# Variants of an antibody Fv designed against mouse D-dopachrome decarboxylase

The starting design was an antibody Fv modelled on a patch of helices and loops in mouse D-dopachrome decarboxylase. All structures and all effects on binding described here were computed, not measured.

Target: PFVELETNLPASRIPAGLENRLCAATATILDKPEDRVSVTIRPGMTLLMNKSTEPCAHLLVSSIGVVGTAEQNRTHSASFFKFLTEELSLDQDRIVIRFFPLEAWQIGKKGTVMTFL

Starting design: VH: EVQLLESGGGLVQPGGSLRLSCAASGFIDDDDLFSWVRQAPGKGLEWVSSIKGSGSSTYYADSVKGRFTISRDNSKNTLYLQMNSLRAEDTAVYYCARKRFLDPRVPISTIVWGQGTTVTVSS VL: QAVLTQPASLSASPGASASLTCTLRSGSRVIVFNVYWYQQKPGSPPQYLLRYFTDYNKQQGSGVPSRFSGSKDASANAGILLISGLQSEDEADYYCMILGSSRFVFGGGTKLTVL

Predicted starting complex, target first:
């Protein structure tokens, strides 16, 4: 799985160790091994959400086989929102999550695609 | 449906060796996590060792490192715990456990436990 | 190096509620883990009760009464098993567990006495 956090919060307001806790949370939420999770945090972004530049965040969640239905994503969304609101001190109306179902052939690894691994 | 069946327990003298087996049913995913967990008489549960379904990574509790070896045999869907230099404190019921992670071929995430096999180390 | 700490014993009256705590000691946060709970009666192997991650991501074990429930106290970095409407058959040892990246981590267990 891939998780990418984009926020207009400055780097100084990102809690220390967030990358590791987001990795562990993602592994738990998606039920994937932690060593399969890739985390990116992009602070200091220019973001406009609901016509406001107040603190906000986008979370992008990409994975094979676990983000493909509304029922799955409803459960994931609830868990990620709880995590993000607590970690970043953001109101839930200032967070948006996008889910990207992937197929194995869309992921390159070891010079090939996951289909052949 | 996944079942785990332990075997190989018994009575052994201190300093001796014993090999435990855990037979797993069904398909084994490379990312599955197989573990041995033990419980000494009157004591709590203690994690002993883990191995990935691929066999690529092994992990040990400090109390057994250097004496126990976890391994698996792909051809038999069997997990082993080779126990050497056994001590009285290794006396316990040994459980095999399996954590399956979600993926397209594993639609239900589970942790499954075997029934346990008893190891007694006494002179 | 994660360690789960449980009180060794707890007593409560029939019909009352018992709150069993499972505190995660280390740099890790309980909020990122499933907390698993097991019940063990004398002479029997541990039996799965439930898993709690959040109110929207939890699982009751098969046949486990709804009076058993899980929660977390994030400020105390602890998982909680609540048993309401205590019955004499609830007298048992209770273990919590988390799955770290490569190992199961167990609490030391709490002996619940129903008086």
């Amino acid at each position: 799985p891939f998780v990418e956090l984009e926020t207009n919060l400055p780097a100084s307001r990102i809690p220390a160790g967030l990358e590791n806790r987001l990795c562990a949370a993602t592994a738990t939420i998606l039920d994937k091994p932690e060593d399969r999770v890739s985390v990116t945090i992009r602070p200091g972004m220019t973001l406009l959400m609901n016509k406001s530049t107040e603190p906000c965040a986008h979370l992008l969640v990409s994975s094979i086989g676990v983000v493909g239905t509304a029922e799955q994503n409803r459960t994931h969304s609830a868990s990620f929102f709880k995590f993000l609101t607590e970690e970043l001190s953001l109101d839930q109306d200032r967070i948006v999550i996008r889910f990207f179902p992937l197929e194995a052939w869309q992921i390159g690894k070891k010079g090939t695609v996951m289909t052949f691994l | 449906e996944v079942q785990l069946l332990e075997s190989g327990g018994g009575l052994v003298q201190p300093g001796g060796s014993l090999r435990l087996s855990c037979a797993a049913s069904g398909f084994i995913d490379d990312d599955d996590l197989f573990s041995w967990v033990r419980q000494a008489p009157g004591k709590g549960l203690e994690w002993v060792s883990s191995i990935k379904g691929s066999g690529s990574s092994t992990y040990y509790a400090d109390s057994v490192k250097g004496r126990f070896t976890i391994s698996r045999d792909n051809s038999k869907n069997t997990l082993y715990l080779q126990m050497n230099s056994l001590r009285a404190e290794d006396t316990a019921v040994y459980y095999c456990a399996r954590k399956r992670f979600l993926d397209p071929r594993v639609p239900i995430s589970t942790i499954v436990w075997g029934q346990g096999t008893t190891v007694t180390v006494s002179s | 190096q994660a360690v789960l700490t449980q009180p060794a014993s707890l007593s409560a009256s029939p019909g009352a509620s018992a709150s069993l705590t499972c505190t995660l000691r280390s740099g890790s946060r309980v909020i990122v883990f499933n907390v698993y709970w097991y019940q063990q009666k004398p002479g029997s192997p541990p039996q799965y009760l439930l898993r709690y991650f959040t109110d929207y991501n939890k699982q009751q074990g098969s046949g486990v009464p709804s009076r058993f429930s899980g929660s977390k106290d994030a400020s105390a970095n602890a998982g909680i098993l609540l048993i309401s409407g205590l019955q004499s058959e609830d007298e048992a040892d209770y273990y919590c567990m988390i799955l770290g990246s490569s190992r199961f981590v167990f609490g030391g267990g709490t002996k619940l006495t129903v008086l």

Numbering is sequential along each chain. Binder residues are marked VH or VL, and all others belong to the target.

VH mainly covered the loops. In CDR-H3, VH Lys99 formed a salt bridge with target Asp31, VH Ser109 hydrogen-bonded to it, and VH Phe101 lay over Asp31, Lys32 and Pro33. VH Leu102 made backbone hydrogen bonds to Asp31 and Lys32 and touched Val66, while VH Pro104 met Ile64. Nearby, VH Asp31 paired with target Arg36, and VH Lys52 with Asp35.

VL faced the helices. In CDR-L1, VL Val32 sat against Ala24, Ala25 and Phe83, its backbone hydrogen-bonded to Thr28. In CDR-L2, VL Phe53 covered Thr28, Ile29 and Ser79, VL Tyr56 met Ala78, and VL Asn57 touched Thr75.

## 1. VL Val32Gln and VL Asn57Gln

With VL Val32Gln and VL Asn57Gln, computed binding went down. VL Gln32 gave up Ala25 and Phe83 for Arg21, while VL Gln57 added hydrogen bonds to Ser79 and the Ile29 backbone. Lost nonpolar packing may have outweighed those bonds, although the replacements were not separated.

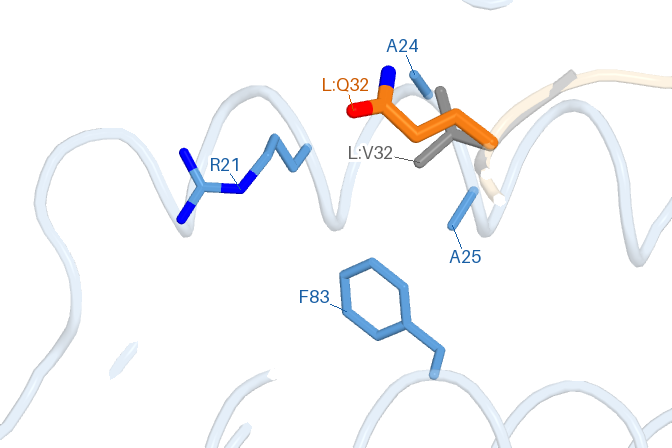
VL Val32Gln (old side chain gray, new orange) with target Arg21, Ala24, Ala25 and Phe83 (blue). In every panel, a dashed line is a polar contact in that particular model; the text counts only contacts that most of the models share.

## 2. VL Asn57Asp

VL Asn57Asp was predicted to destabilize the complex. Aspartate touched Thr75 just as asparagine had, so the contacts offered no explanation. A charge without a partner may have been costly there.

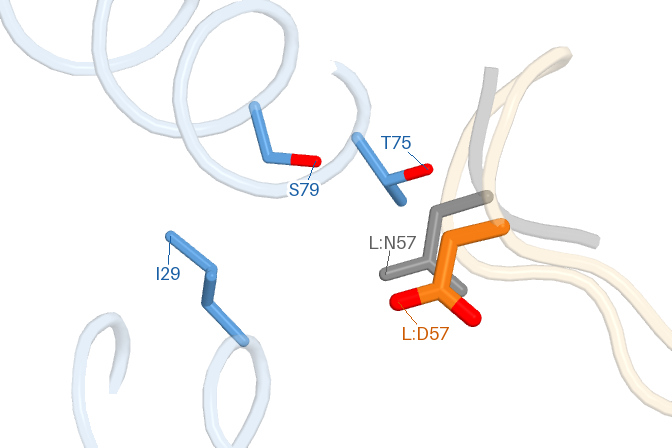
VL Asn57Asp with target Ile29, Thr75 and Ser79.

## 3. VL Val32Ile

VL Val32Ile probably lowered computed binding. The longer side chain kept Ala25 and Phe83 but lost Ala24, and VH Leu102 lost a hydrogen bond to target Asp31. A new salt bridge between VL Arg29 and Glu86 apparently did not compensate.

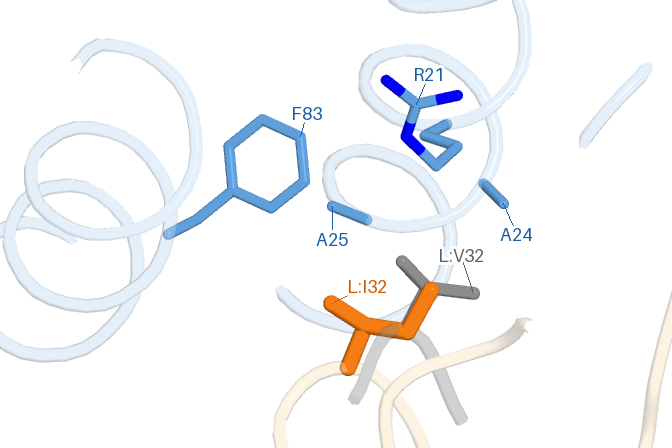
VL Val32Ile with target Ala24, Ala25 and Phe83.

## 4. VH Lys52Tyr and VL Val32Phe

Combining VH Lys52Tyr and VL Val32Phe left computed binding about level. The tyrosine, in CDR-H2, exchanged the Asp35 salt bridge for packing against Pro33 and Asp35. The phenylalanine left Ala24 and Ala25, kept Phe83 and reached Lys82. Both could have been neutral, or their effects could have cancelled; neither was kept.

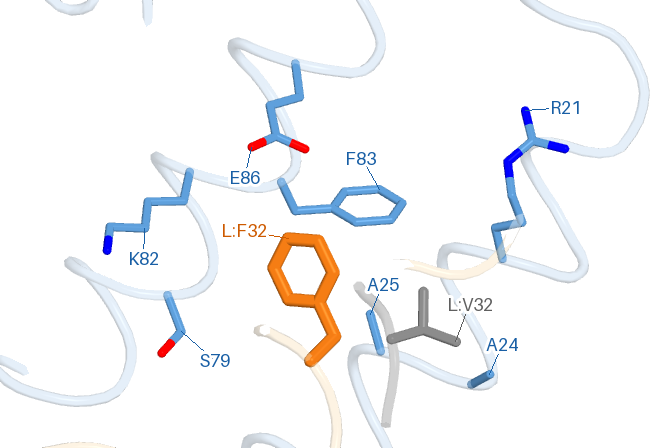
VL Val32Phe with target Ala24, Ala25, Lys82 and Phe83.

## 5. VL Phe53Leu

Computed binding fell with VL Phe53Leu. Leucine retained Thr28 and Ile29 but not Ser79, and contacts with Ile64 and Ala24 disappeared elsewhere, despite gains at Glu86 and Thr75. The broad aromatic ring presumably fitted this helical surface better.

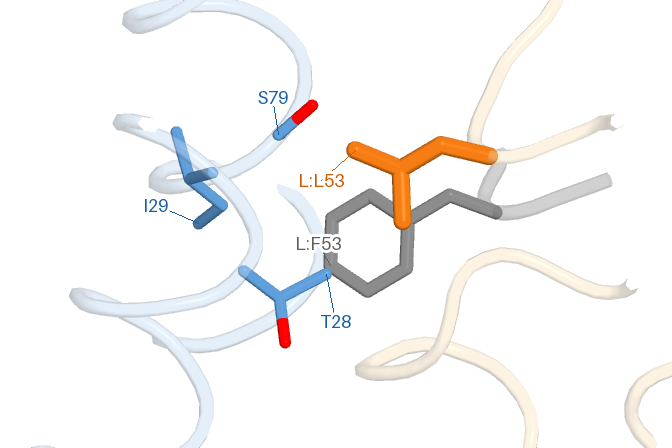
VL Phe53Leu with target Thr28, Ile29 and Ser79.

## 6. VH Pro104Val and VL Asn34Leu

For the mutant carrying VH Pro104Val and VL Asn34Leu, computed binding probably went down. Valine lost proline's contact with Ile64 and only grazed Gly65. Leucine, in CDR-L1, settled against Thr28, which asparagine had scarcely reached. Losing the rigid proline may have mattered, but neither replacement was tried alone.

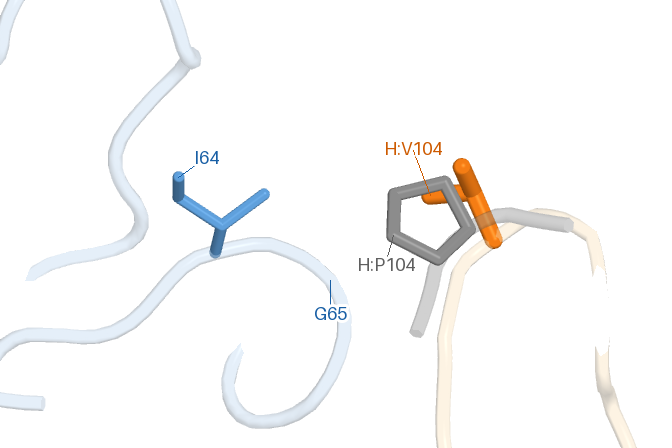
VH Pro104Val with target Ile64 and Gly65.

## 7. VH Ser109Thr and VL Phe33Ser

Together, VH Ser109Thr and VL Phe33Ser were predicted to destabilize the complex severely. VH Ser109 had hydrogen-bonded to target Asp31, and VL Phe33, in CDR-L1, had brushed Thr28. The mutant could not be placed reliably on the target. Crowding near Asp31 and loss of aromatic support within CDR-L1 were both possible causes.

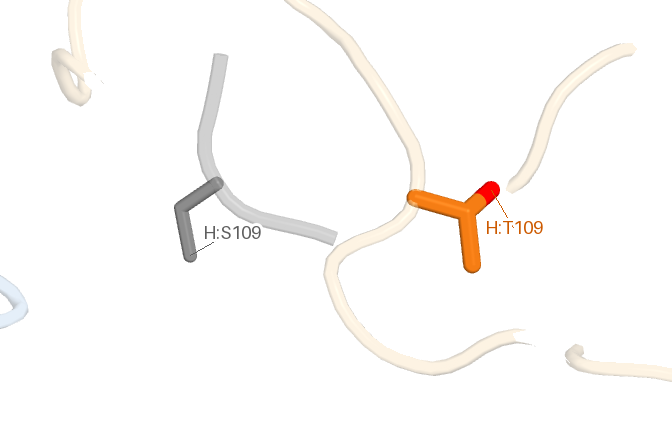
VH Ser109Thr, with the old binder laid onto the new pose and no target residue close enough to draw.

## 8. VH Phe101Asp

VH Phe101Asp sent computed binding sharply down. The ring had covered target Asp31, Lys32 and Pro33, and without it no dependable binding arrangement emerged. Aspartate probably both removed that packing and brought a repelling charge toward Asp31.

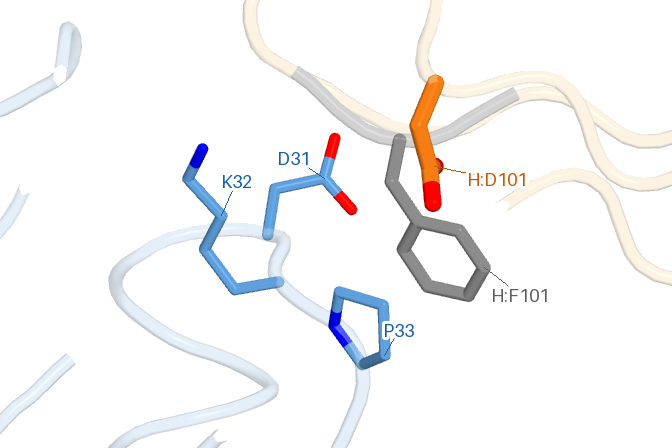
VH Phe101Asp with target Asp31, Lys32 and Pro33.

## 9. VL Asn34Ser

VL Asn34Ser made little difference to computed binding. Both polar side chains only skimmed Thr28, and new CDR-L1 contacts with Phe83 and Glu86 brought no evident benefit. The starting design remained the incumbent.

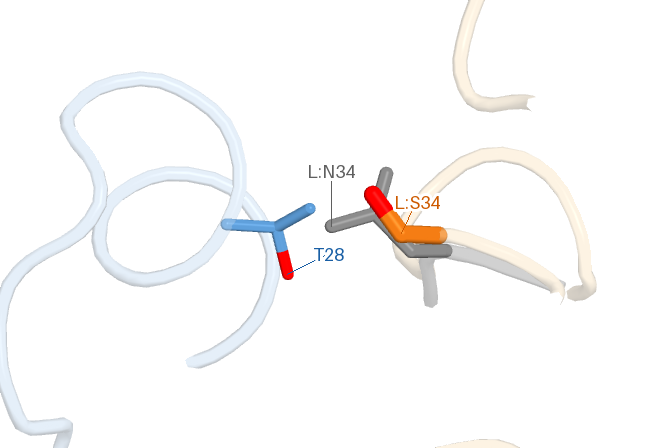
VL Asn34Ser with target Thr28.

## 10. VL Phe33Tyr and VL Ser101Lys

With VL Phe33Tyr and VL Ser101Lys, computed binding went up, and this mutant became the incumbent. Tyrosine preserved the ring and lightly touched Ala24 and Thr28. Lysine, in CDR-L3, lay against Glu34, which serine had hardly reached, and VH Pro104 gained Gly65. A long, positive side chain might suit that glutamate, but the pairing left the credit unassigned.

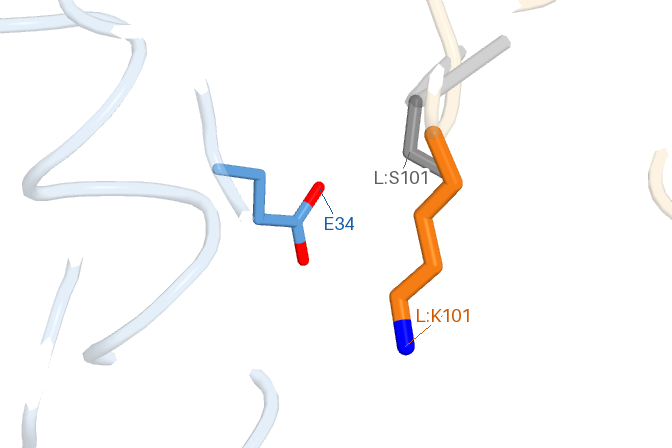
VL Ser101Lys with target Glu34.

## 11. VL Val32Ile and VL Phe53Leu

Adding VL Val32Ile and VL Phe53Leu to the new incumbent was predicted to destabilize the complex. Isoleucine kept Phe83 but lost Arg21, Ala24 and Ala25, while leucine still met Thr28 and Ile29. The result agreed with the single mutants. Because VL Phe53 no longer packed against Ser79 in this incumbent, that contact seemed an incomplete explanation for the ring's advantage.

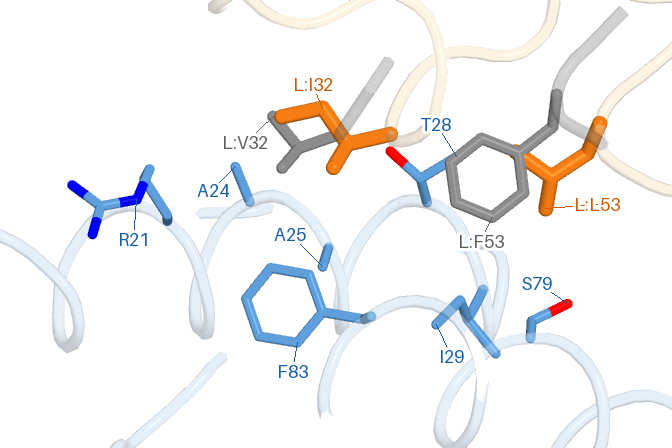
VL Val32Ile and VL Phe53Leu with target Ala24, Ala25, Thr28, Ile29 and Phe83.

## 12. VL Lys101Glu

After VL Lys101Glu, computed binding was essentially unchanged, and lysine stayed. Glutamate made only marginal contact with Glu34, where lysine had packed. Tolerance of this reversal suggested that positive charge at the position contributed little.

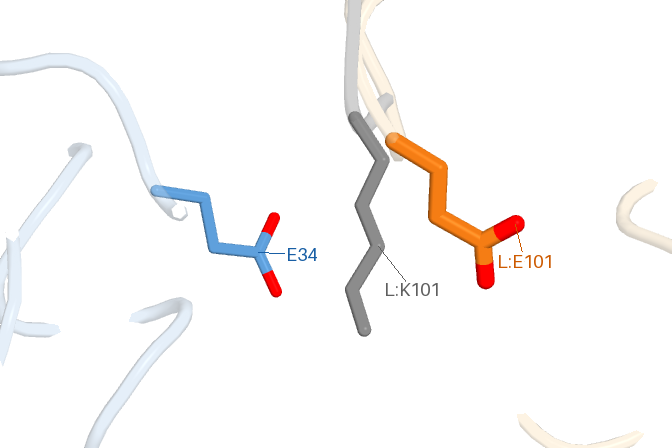
VL Lys101Glu with target Glu34.

## 13. VL Arg29Trp

VL Arg29Trp, in CDR-L1, reduced computed binding. Tryptophan rested against Arg21 as arginine had, but VL Val32 lost Arg21 and Phe83. The bulky indole may have disturbed the loop's fit against the helices.

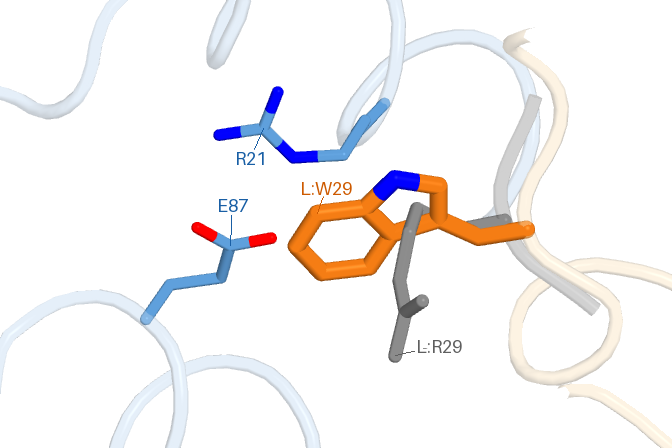
VL Arg29Trp with target Arg21 and Glu87.

## 14. VL Ser102Leu

VL Ser102Leu was predicted to stabilize the complex and was carried forward. Serine at this CDR-L3 position had made no lasting target contact, whereas leucine reached Pro33 and Asp35. Covering the nonpolar proline ring plausibly supplied the gain, even though VL Lys101 stopped packing against Glu34.

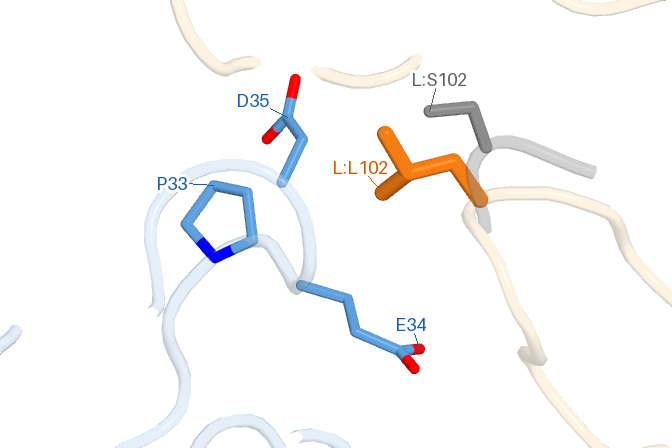
VL Ser102Leu with target Pro33, Glu34 and Asp35.

## 15. VL Lys101His

Computed binding held steady with VL Lys101His, which was not adopted. Both residues hydrogen-bonded to Glu34 through their backbone, consistent with the side chain mattering little.

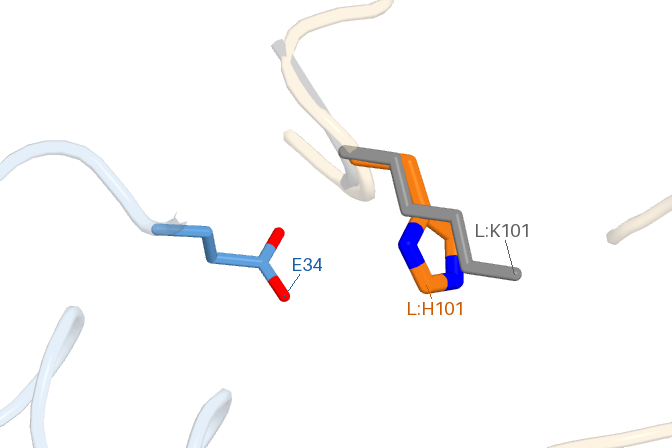
VL Lys101His with target Glu34.

## 16. VH Ser109Asn

VH Ser109Asn probably brought computed binding down. Asparagine lost serine's hydrogen bond to target Asp31. VH Leu102 also lost its bond to Lys32 and its contact with Val66, and VH Pro104 left Ile64. A larger side chain may have unsettled CDR-H3, which would also fit the threonine-containing mutant.

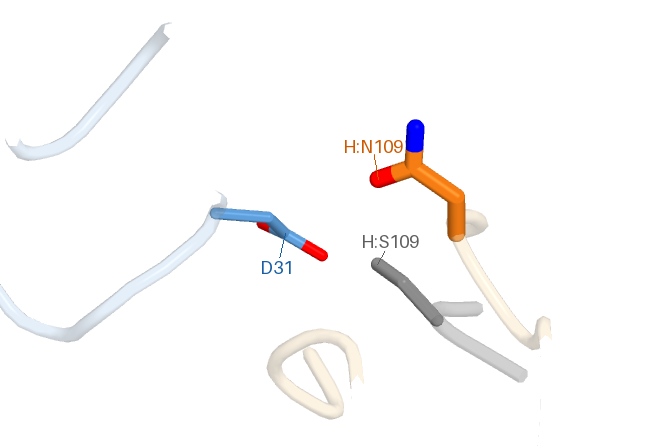
VH Ser109Asn with target Asp31.

## 17. VL Tyr33Phe

With the reversion VL Tyr33Phe, computed binding probably fell. Tyrosine had packed against Ala24 in the incumbent, whereas phenylalanine merely brushed Ala24 and Thr28. This isolated the hydroxyl and tentatively suggested that tyrosine had contributed to the gain in mutant 10.

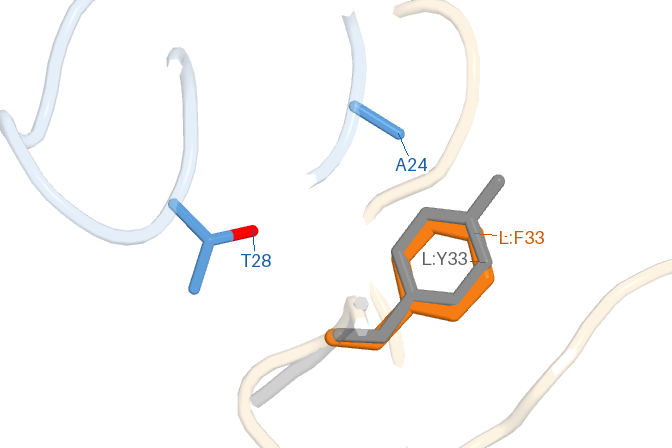
VL Tyr33Phe with target Ala24 and Thr28.

## 18. VL Tyr56Leu

The predicted effect of VL Tyr56Leu was neutral, and the incumbent stood. Tyrosine had rested on Ala78, while leucine only grazed Thr75 and Ala78. That ring contact therefore seemed dispensable.

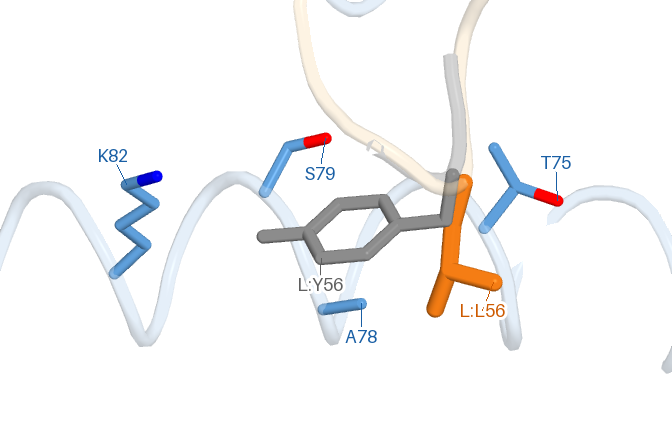
VL Tyr56Leu with target Thr75, Ala78, Ser79 and Lys82.

## 19. VL Gly100Arg

VL Gly100Arg, in CDR-L3, raised computed binding and was retained. Arginine, like glycine, scarcely touched Glu34, so the contacts did not explain the gain. Longer-range attraction to the acidic surface or a less flexible loop may have contributed.

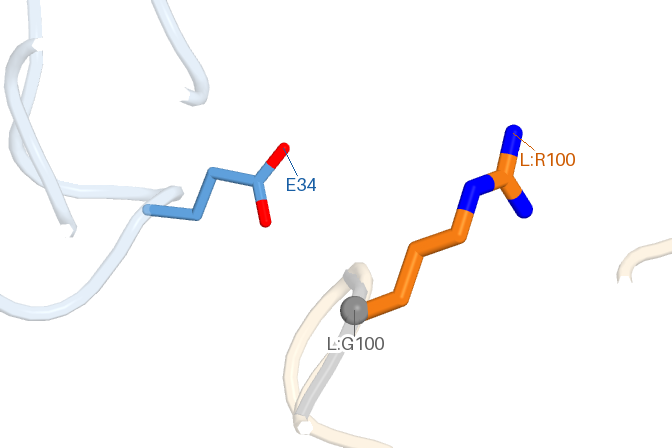
VL Gly100Arg with target Glu34.

## The resulting design and the target's preferences

The best design carried VL Phe33Tyr, VL Gly100Arg, VL Ser101Lys and VL Ser102Leu. Its computed binding was far above that of the starting design, and its interface was predicted with confidence.

Final design: VH: EVQLLESGGGLVQPGGSLRLSCAASGFIDDDDLFSWVRQAPGKGLEWVSSIKGSGSSTYYADSVKGRFTISRDNSKNTLYLQMNSLRAEDTAVYYCARKRFLDPRVPISTIVWGQGTTVTVSS VL: QAVLTQPASLSASPGASASLTCTLRSGSRVIVYNVYWYQQKPGSPPQYLLRYFTDYNKQQGSGVPSRFSGSKDASANAGILLISGLQSEDEADYYCMILRKLRFVFGGGTKLTVL

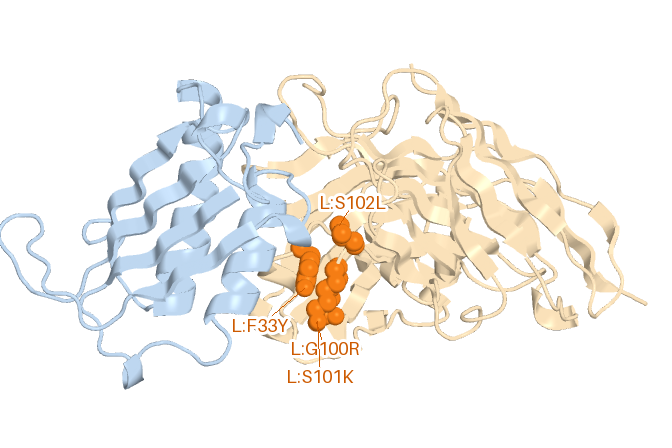
The final complex, with the target pale blue, the binder pale orange and side chains that differ from the start as orange spheres.

At the target's Asp31–Pro33 loop, the predictions favored the original CDR-H3: an aromatic ring at VH 101, and probably a small hydrogen-bonding serine at VH 109. VH Lys99 and the VH Leu102 backbone also held this loop, though neither position was varied. Beside them, the predictions favored nonpolar leucine at VL 102, against Pro33, and arginine over glycine at VL 100.

On the helices, they favored phenylalanine over leucine at VL 53, probably tyrosine at VL 33, and compact, nonpolar valine at VL 32, although phenylalanine was tolerated there alongside VH Lys52Tyr. VL 101 accepted either charge or histidine, VL 56 accepted leucine, and VL 34 accepted serine.

The predictions argued most strongly against aspartate at VH 101 and the combination of VH Ser109Thr with VL Phe33Ser, and also against aspartate at VL 57 and tryptophan at VL 29. An added salt bridge to target Glu86 appeared repeatedly without any rise in computed binding, so it offered no reason to sacrifice existing packing.